# Mutating a minibinder against a PTS system IIA component

The target is the N-acetylgalactosamine- and galactosamine-specific IIA component of a PTS system from Lactobacillaceae.

Target sequence: MNDKINVIVSGHGKFATGMQGALHLLTKIPDTFQFVDFEEGLSDDDLRKKFQAILNEHAGEQILFFTDLLGGTPYKVAAEFAVKSDNTELVAGCNLGSLLETIYMQFDSASALADALVTYTKSGIDKFSMDTATTSDNNTNDFADGI

Starting binder sequence: SEEEEVERLERELEEYIEKFRQQGSSSRSNLKLAEILLEAIKRAKSNPKAKINFEAMYEMASILGKALASQ

Predicted structure:
Amino acid sequence: MNDKINVIVSGHGKFATGMQGALHLLTKIPDTFQFVDFEEGLSDDDLRKKFQAILNEHAGEQILFFTDLLGGTPYKVAAEFAVKSDNTELVAGCNLGSLLETIYMQFDSASALADALVTYTKSGIDKFSMDTATTSDNNTNDFADGI
Amino acid sequence: SEEEEVERLERELEEYIEKFRQQGSSSRSNLKLAEILLEAIKRAKSNPKAKINFEAMYEMASILGKALASQ
């Protein structure tokens, strides 16, 4: 069984390589991660060719696209690939925390990883409050399960 | 067993967290990484479609253990 899941991070400008830089500072990045910027001057077709080249290198393997903005160009181009194959998934709203946590996990499928990333990405979004500040330790009933 | 291995890893990471907290600001990055590893274990245990990446986990836990020994 090949349970290797290739994660393609993509976004506007230098979003993907910026995320790569942050990850590199904090952990060892698996070789199953690819980072593709949608920089100024690129067309949808240019981006499509970049994604296709990666998929060609990983034929038969599972793919997860993780993009910056829901409905942005990287998302729409990645969706073209996701609709063509049931081993290809797409998630938008990429953040650093979900990538860090999932590096230390193994998932049965790209679909399982996609579901987890939605949950874990949302977990990394919160508004500062005095309740949050006073519970920064892991001793609260509200969030203690997270540690 | 795998369950015993996970429990041992959790205890080790909890010990690392306590020791890094005692060291203050010089260990902030290591403390955060240990917390991330422990959170990943908890999430893997609660997700039937996921498992711990033991190879990645042991590699990083080893790095953290060496960091404690050098401080």

Every structure here, and every verdict on whether a mutation strengthens, weakens or preserves binding, comes from computation rather than measurement.

## The binder's strand and second helix

Round 1 combines p.Lys51Leu and p.Asn53Gln. Binder Lys51 makes a backbone hydrogen bond with target Gln106, while binder Asn53 hydrogen-bonds to the target backbone at Ile103 and Tyr104 and rests against Tyr104, Met105 and Gln106. The calculation strongly disfavors the pair, so the starting design remains the parent sequence, on which new mutations are made. No reliable pose emerges. Glutamine may be too long to keep asparagine's bonding geometry, but either mutation could be responsible.

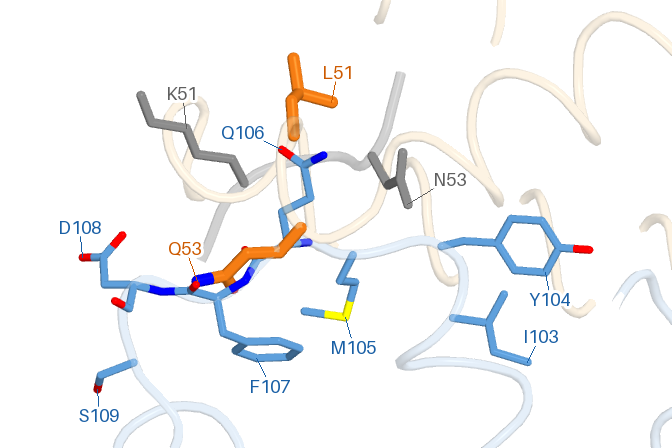
The mutations p.Asn53Gln and p.Lys51Leu are overlaid on the parent's pose beside target Ile103 to Ser109, with old side chains gray, new ones orange and target residues blue. Only one of the repeated predictions is pictured each time, with dashes for its possible hydrogen bonds; the text goes by what most predictions agree on, which may be fewer bonds.

Round 2 pairs p.Leu38Phe, at a position with no lasting target contact, with p.Lys51Glu, at the strand position bonded to target Gln106. Predicted affinity is far lower, and the binder cannot be placed with confidence. Reversing a charge near the acidic target Asp108 could be costly, as could crowding the binder's helix with a ring.

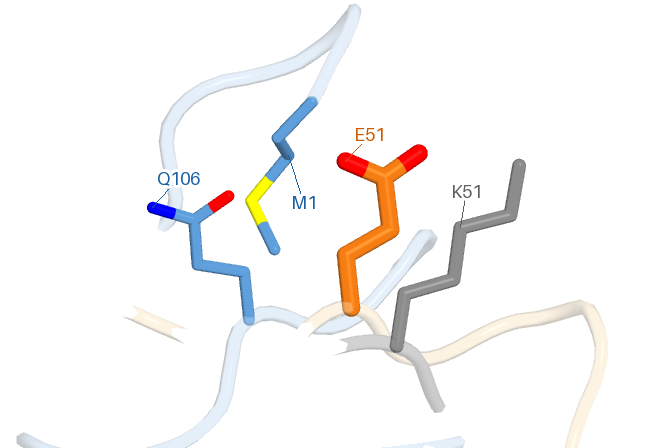
The mutation p.Lys51Glu is shown with target Met1 and Gln106.

Round 3 makes p.Arg43Lys and p.Asn53Pro. Binder Arg43 forms a salt bridge with target Glu101 and lies against target Met105 and Tyr120, while binder Asn53 bonds to the target backbone. The variant underperforms badly in silico, leaving its pose uncertain. Proline lacks both a backbone NH and a side-chain amide, which plausibly disrupts that bonding, though the lysine may also contribute.

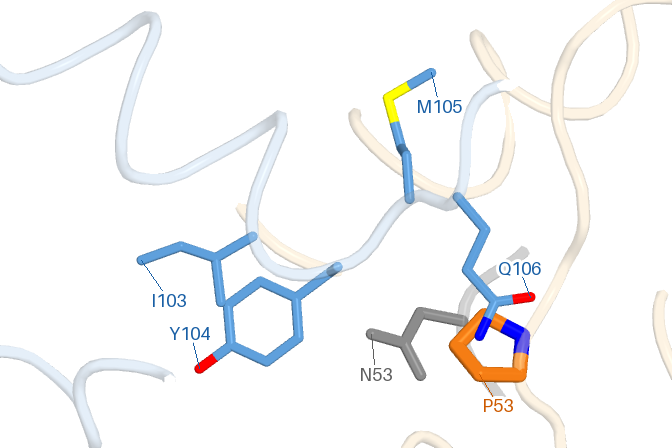
The mutation p.Asn53Pro is overlaid on the parent's pose beside target Ile103 to Gln106.

Round 4 tests p.Ala44Leu, where the alanine only grazes target Met105. This is strongly disfavored by the calculation. There is no dependable complex to inspect, but leucine may need more room than this part of the helix offers.

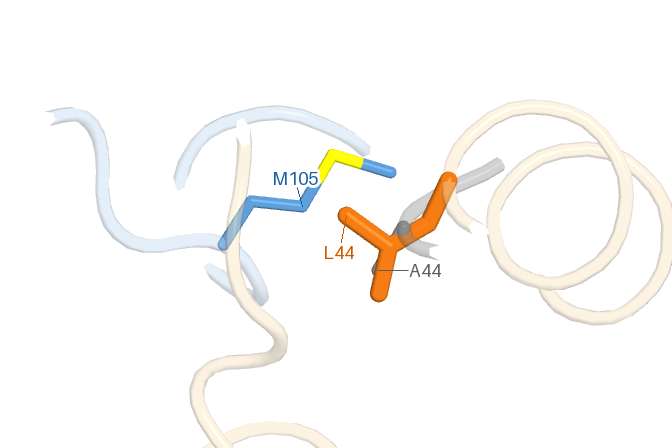
The mutation p.Ala44Leu appears beside target Met105.

## Around target Tyr104 and away from the interface

Round 5 brings p.Leu37Phe and p.Ile52Val. Binder Leu37 leans on target Tyr104, and binder Ile52 brushes target Tyr104 and Gln106. Predicted affinity is lower. Both new residues keep those partners, and binder Leu33, Ala44 and Lys51 gain packing against target Leu26, Met105 and Gln106, respectively. These contacts do not explain the decline.

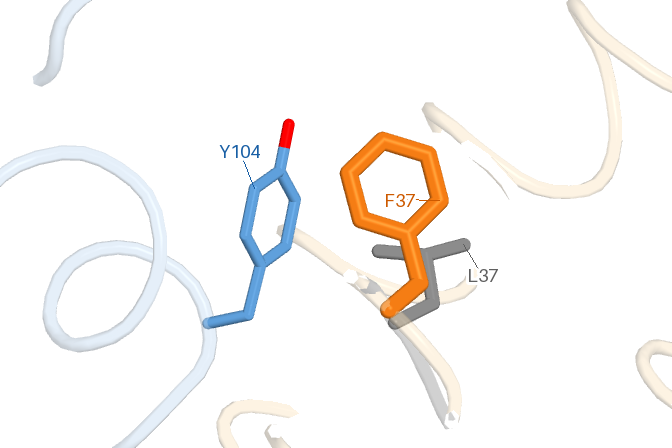
The mutation p.Leu37Phe is drawn with target Tyr104.

Round 6 introduces p.Met60Lys in the binder's third helix, where methionine sits against target Tyr104. Predicted affinity is about the same, and the mutation is not kept. Lysine preserves the contact, and binder Ile36 now reaches the same tyrosine. The hydrocarbon stem of lysine can probably stand in for methionine against the ring.

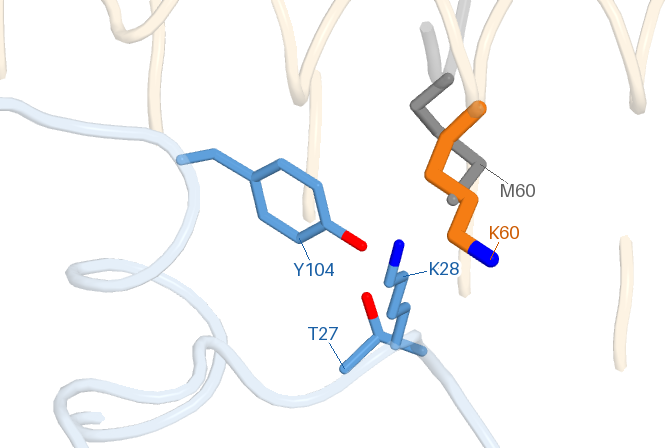
The mutation p.Met60Lys is shown with target Thr27, Lys28 and Tyr104.

Round 7 makes p.Tyr16Phe in the first helix, at a residue with no persistent target contact. The calculation is essentially indifferent, so the parent sequence stays. Phenylalanine also remains clear of the target, suggesting that the lost hydroxyl matters little to the interface.

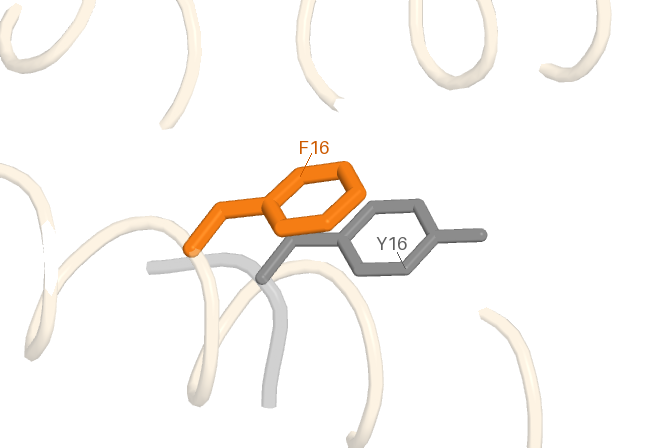
The mutation p.Tyr16Phe is shown with no target residue near enough to draw.

## The binder's loop and the contacts at target Glu101

Round 8 tries p.Pro48Arg, replacing a loop proline that lightly touches target Asp108. The variant underperforms in silico. Arginine likewise only skims Asp108, forming no salt bridge, while binder Ile36 gains contact with target Tyr104. The loop may lose useful rigidity without receiving a charge pair in return.

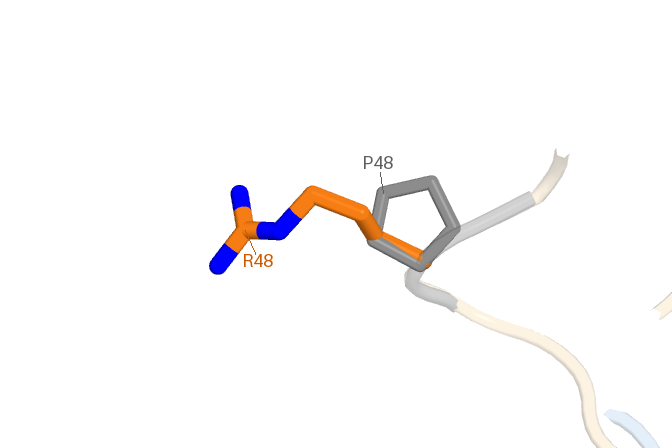
The mutation p.Pro48Arg appears with no target residue within drawing range.

Round 9 joins p.Arg43Val with p.Ala56Arg. Binder Arg43 spans target Glu101, Met105 and Tyr120, and binder Ala56 nestles against target Tyr104. Predicted affinity is much lower, with no trustworthy pose. Valine cannot make the salt bridge to Glu101, and arginine may be too large beside Tyr104; their effects cannot be separated here.

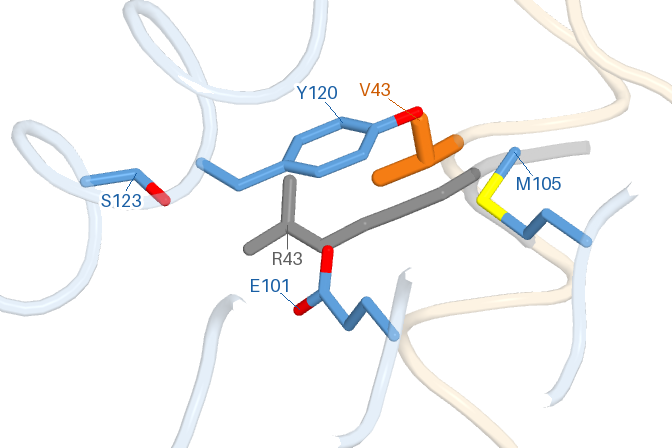
The mutation p.Arg43Val is drawn with target Glu101, Met105, Tyr120 and Ser123.

Round 10 reverses a charge with p.Lys49Glu. The lysine shares a backbone hydrogen bond with target Asp108 and touches target Ala112. The variant performs on a par with the parent sequence in silico and is not adopted. Glutamate retains both contacts, although it approaches the similarly charged target Asp115. A bond made through the backbone probably depends little on this side chain.

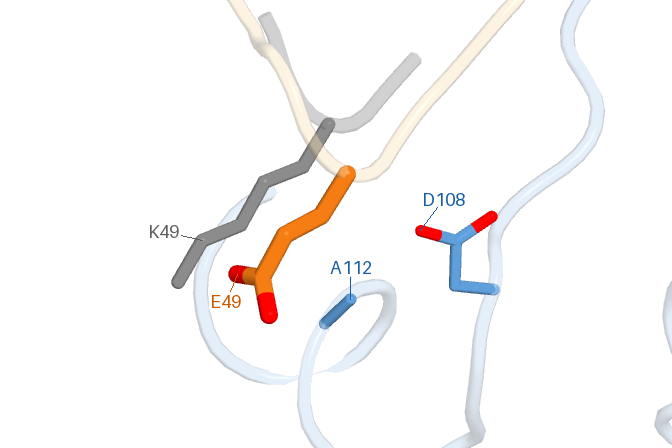
The mutation p.Lys49Glu appears beside target Asp108 and Ala112.

Round 11 combines p.Ile36Val and p.Glu39Gln. Binder Ile36 rests on target Leu100 and Glu101, and binder Glu39 holds its negative charge near that same glutamate. The pair is favored by the calculation and enters the parent sequence. Valine keeps isoleucine's partners, while glutamine makes light contact with Glu101. Relief of charge repulsion is a likely explanation, but neither mutation is tested alone.

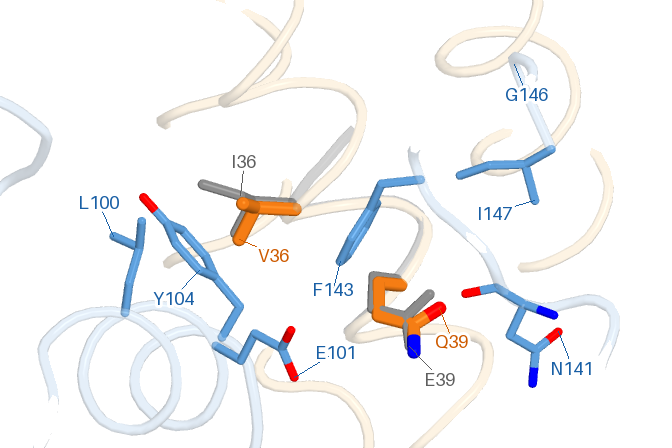
The mutations p.Ile36Val and p.Glu39Gln are shown with target residues including Leu100, Glu101 and Tyr104.

## Side chains along the paired strands

Round 12 applies p.Ala50His to the new parent sequence, in which the alanine abuts target Phe107. Predicted affinity is far lower. Histidine reaches target Met105, Phe107, Ala116 and Tyr120, hydrogen-bonding to the last, and binder Ala40 gains contact with Met105. However, binder Arg43 leaves Met105, and binder Lys49 loses both its backbone bond to target Asp108 and its contact with target Ala112. The larger side chain seems to pry the neighboring loop away.

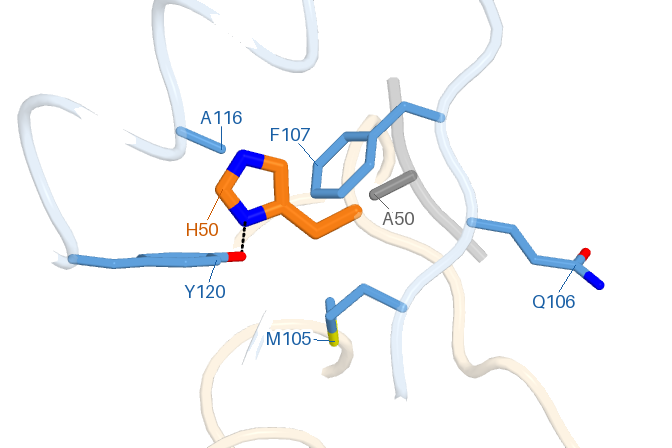
The mutation p.Ala50His is drawn with target Met105, Gln106, Phe107, Ala116 and Tyr120.

Round 13 tests p.Lys51Tyr, at the residue whose backbone pairs with target Gln106. The calculation disfavors it. Tyrosine keeps that bond, lies along target Gln106, Phe107 and Asp108, and adds a hydrogen bond to Asp108. The contacts offer no clear cause, although losing a positive charge near that aspartate could matter.

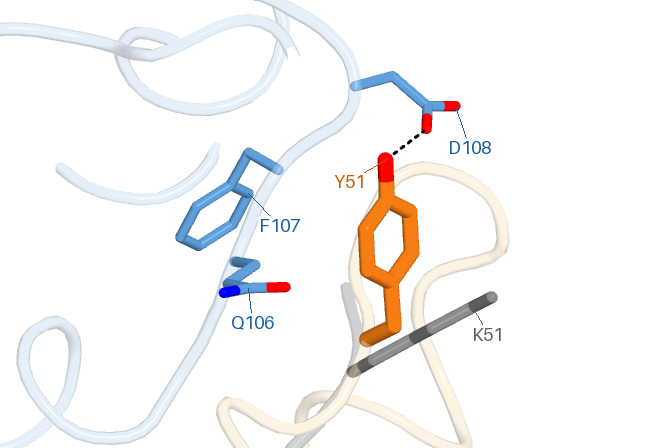
The mutation p.Lys51Tyr appears with target Gln106, Phe107 and Asp108.

## The helical face of the binder

Round 14 returns to p.Met60Lys, now in a parent sequence carrying Val36 and Gln39, where the methionine touches target Thr27 and Tyr104. The variant outperforms its parent by a wide margin in silico and is carried forward. Lysine stays against Tyr104 and hydrogen-bonds to the backbone of target Leu26, a residue that binder Leu33 now contacts too. That bond, absent in round 6, may account for the gain. Perhaps the intervening mutations shift the binder enough to bring the amine within reach.

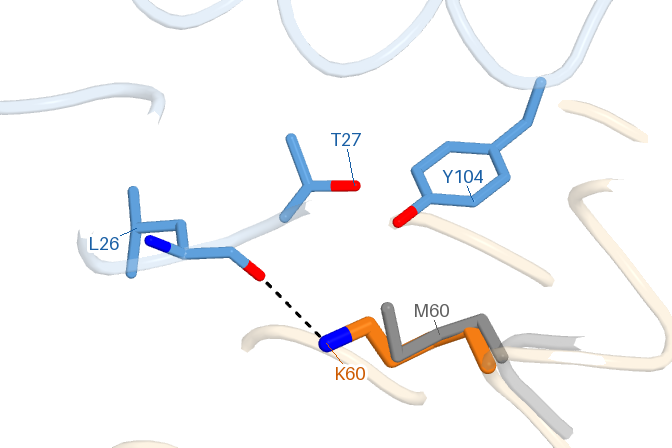
The mutation p.Met60Lys is shown with target Leu26, Thr27 and Tyr104.

Round 15 couples p.Arg43Val with p.Lys49Arg. In this parent sequence, binder Arg43 adds a hydrogen bond with target Ser123 to its earlier contacts, and binder Lys49 still meets target Asp108 and Ala112. The calculation heavily disfavors the pair and yields no convincing pose. As in round 9, losing Arg43's reach and charge is a plausible cause, but the second mutation prevents a firm assignment.

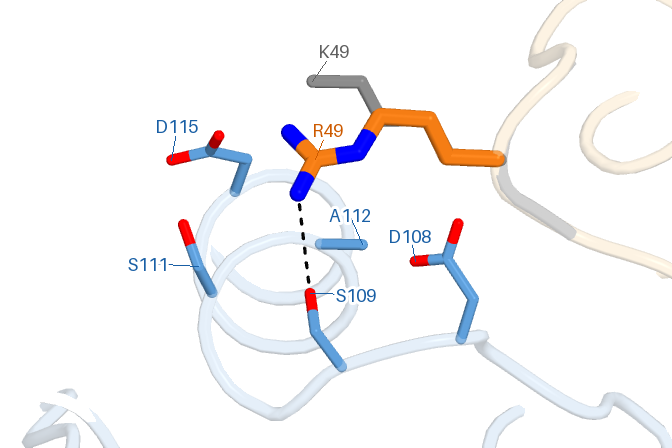
The mutation p.Lys49Arg is drawn with target residues including Asp108, Ala112 and Asp115.

Round 16 makes p.Arg43Lys alone, replacing the arginine that engages target Glu101, Met105, Tyr120 and Ser123. Predicted affinity is lower. Lysine keeps the salt bridge and the packing but lacks the bond to Ser123, and binder Gln39 loses the close contact it has with Glu101 in this parent. Positive charge alone appears insufficient: arginine's longer side chain and broad guanidinium group can serve several partners at once.

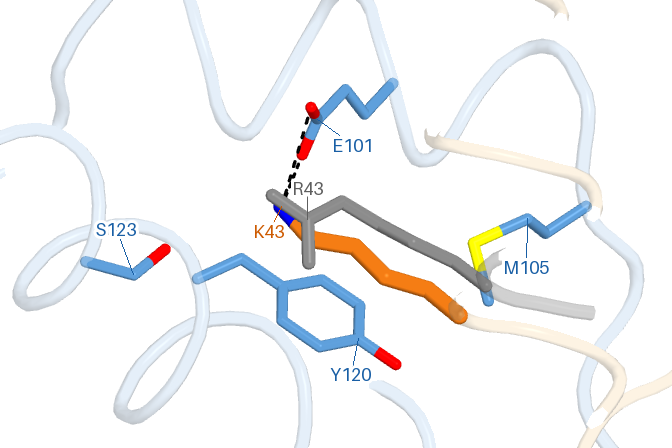
The mutation p.Arg43Lys appears among target Glu101, Met105, Tyr120 and Ser123.

Round 17 introduces p.Leu37Tyr and p.Ala56Ser, changing residues that both press against target Tyr104. The variant underperforms severely in silico, and its placement is unresolved. Added bulk at binder position 37, or new hydroxyls in a largely nonpolar contact, could disturb the fit around the target's ring.

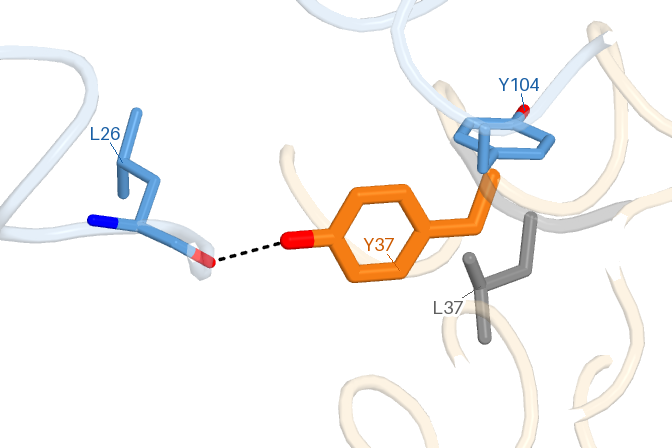
The mutation p.Leu37Tyr is shown with target Leu26 and Tyr104.

Round 18 tries p.Ala40Tyr, where alanine has only glancing contact with target Glu101, Tyr104 and Met105. It is disfavored by the calculation. Tyrosine settles against Glu101 and Tyr104, and binder Lys32, Val36 and Ala44 pick up target Asp145, Ile147 and Met105, respectively. Meanwhile, binder Val36 leaves target Leu100 and Glu101, and binder Leu33 leaves target Leu26. The ring probably acts as a wedge, displacing the helix from its earlier seat.

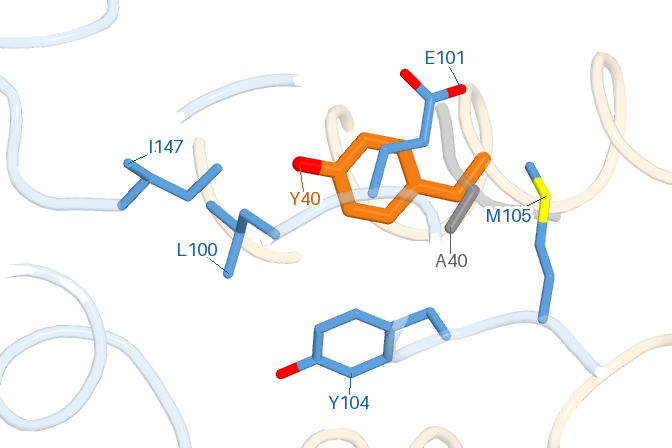
The mutation p.Ala40Tyr is drawn with target Leu100, Glu101, Tyr104, Met105 and Ile147.

## The interface as a whole

The best design is the parent sequence from round 14, carrying p.Ile36Val, p.Glu39Gln and p.Met60Lys. Its predicted affinity is far higher than that of the starting design, and its interface is modelled with confidence.

Final binder sequence: SEEEEVERLERELEEYIEKFRQQGSSSRSNLKLAEVLLQAIKRAKSNPKAKINFEAMYEKASILGKALASQ

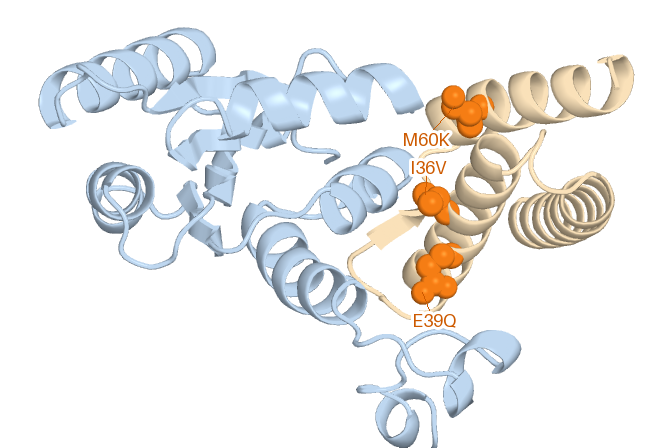
The whole final complex shows the target in pale blue and the binder in pale orange, with side chains that differ from the start as orange spheres.

The predictions favor a binder that follows the target backbone from Ile103 to Asp108, hydrogen-bonding through binder Lys49, Lys51 and Asn53. Binder position 49 tolerates glutamate, whereas lysine is preferred at 51 and proline at 48. Asn53 looks worth keeping, although it is only ever changed alongside another residue.

Around target Tyr104, the favored arrangement is binder Leu37, a small Ala56 and Lys60, which also reaches the backbone of target Leu26 while binder Leu33 rests on that residue. The lysine's advantage appears only with Val36 and Gln39 present, so a neutral mutation can merit another look in a new parent sequence. Around target Glu101, the calculation prefers arginine at binder position 43, together with the combination of compact, nonpolar Val36 and uncharged Gln39.

The predictions argue against bulky replacements for binder Ala40, Ala44 and Ala50, against shortening Arg43 and, less certainly, against aromatic rings at binder position 37 or an acid facing target Glu101. Several variants gain contacts yet have lower predicted affinity, so any new contact should be weighed against the backbone pairing and helix packing it might disturb.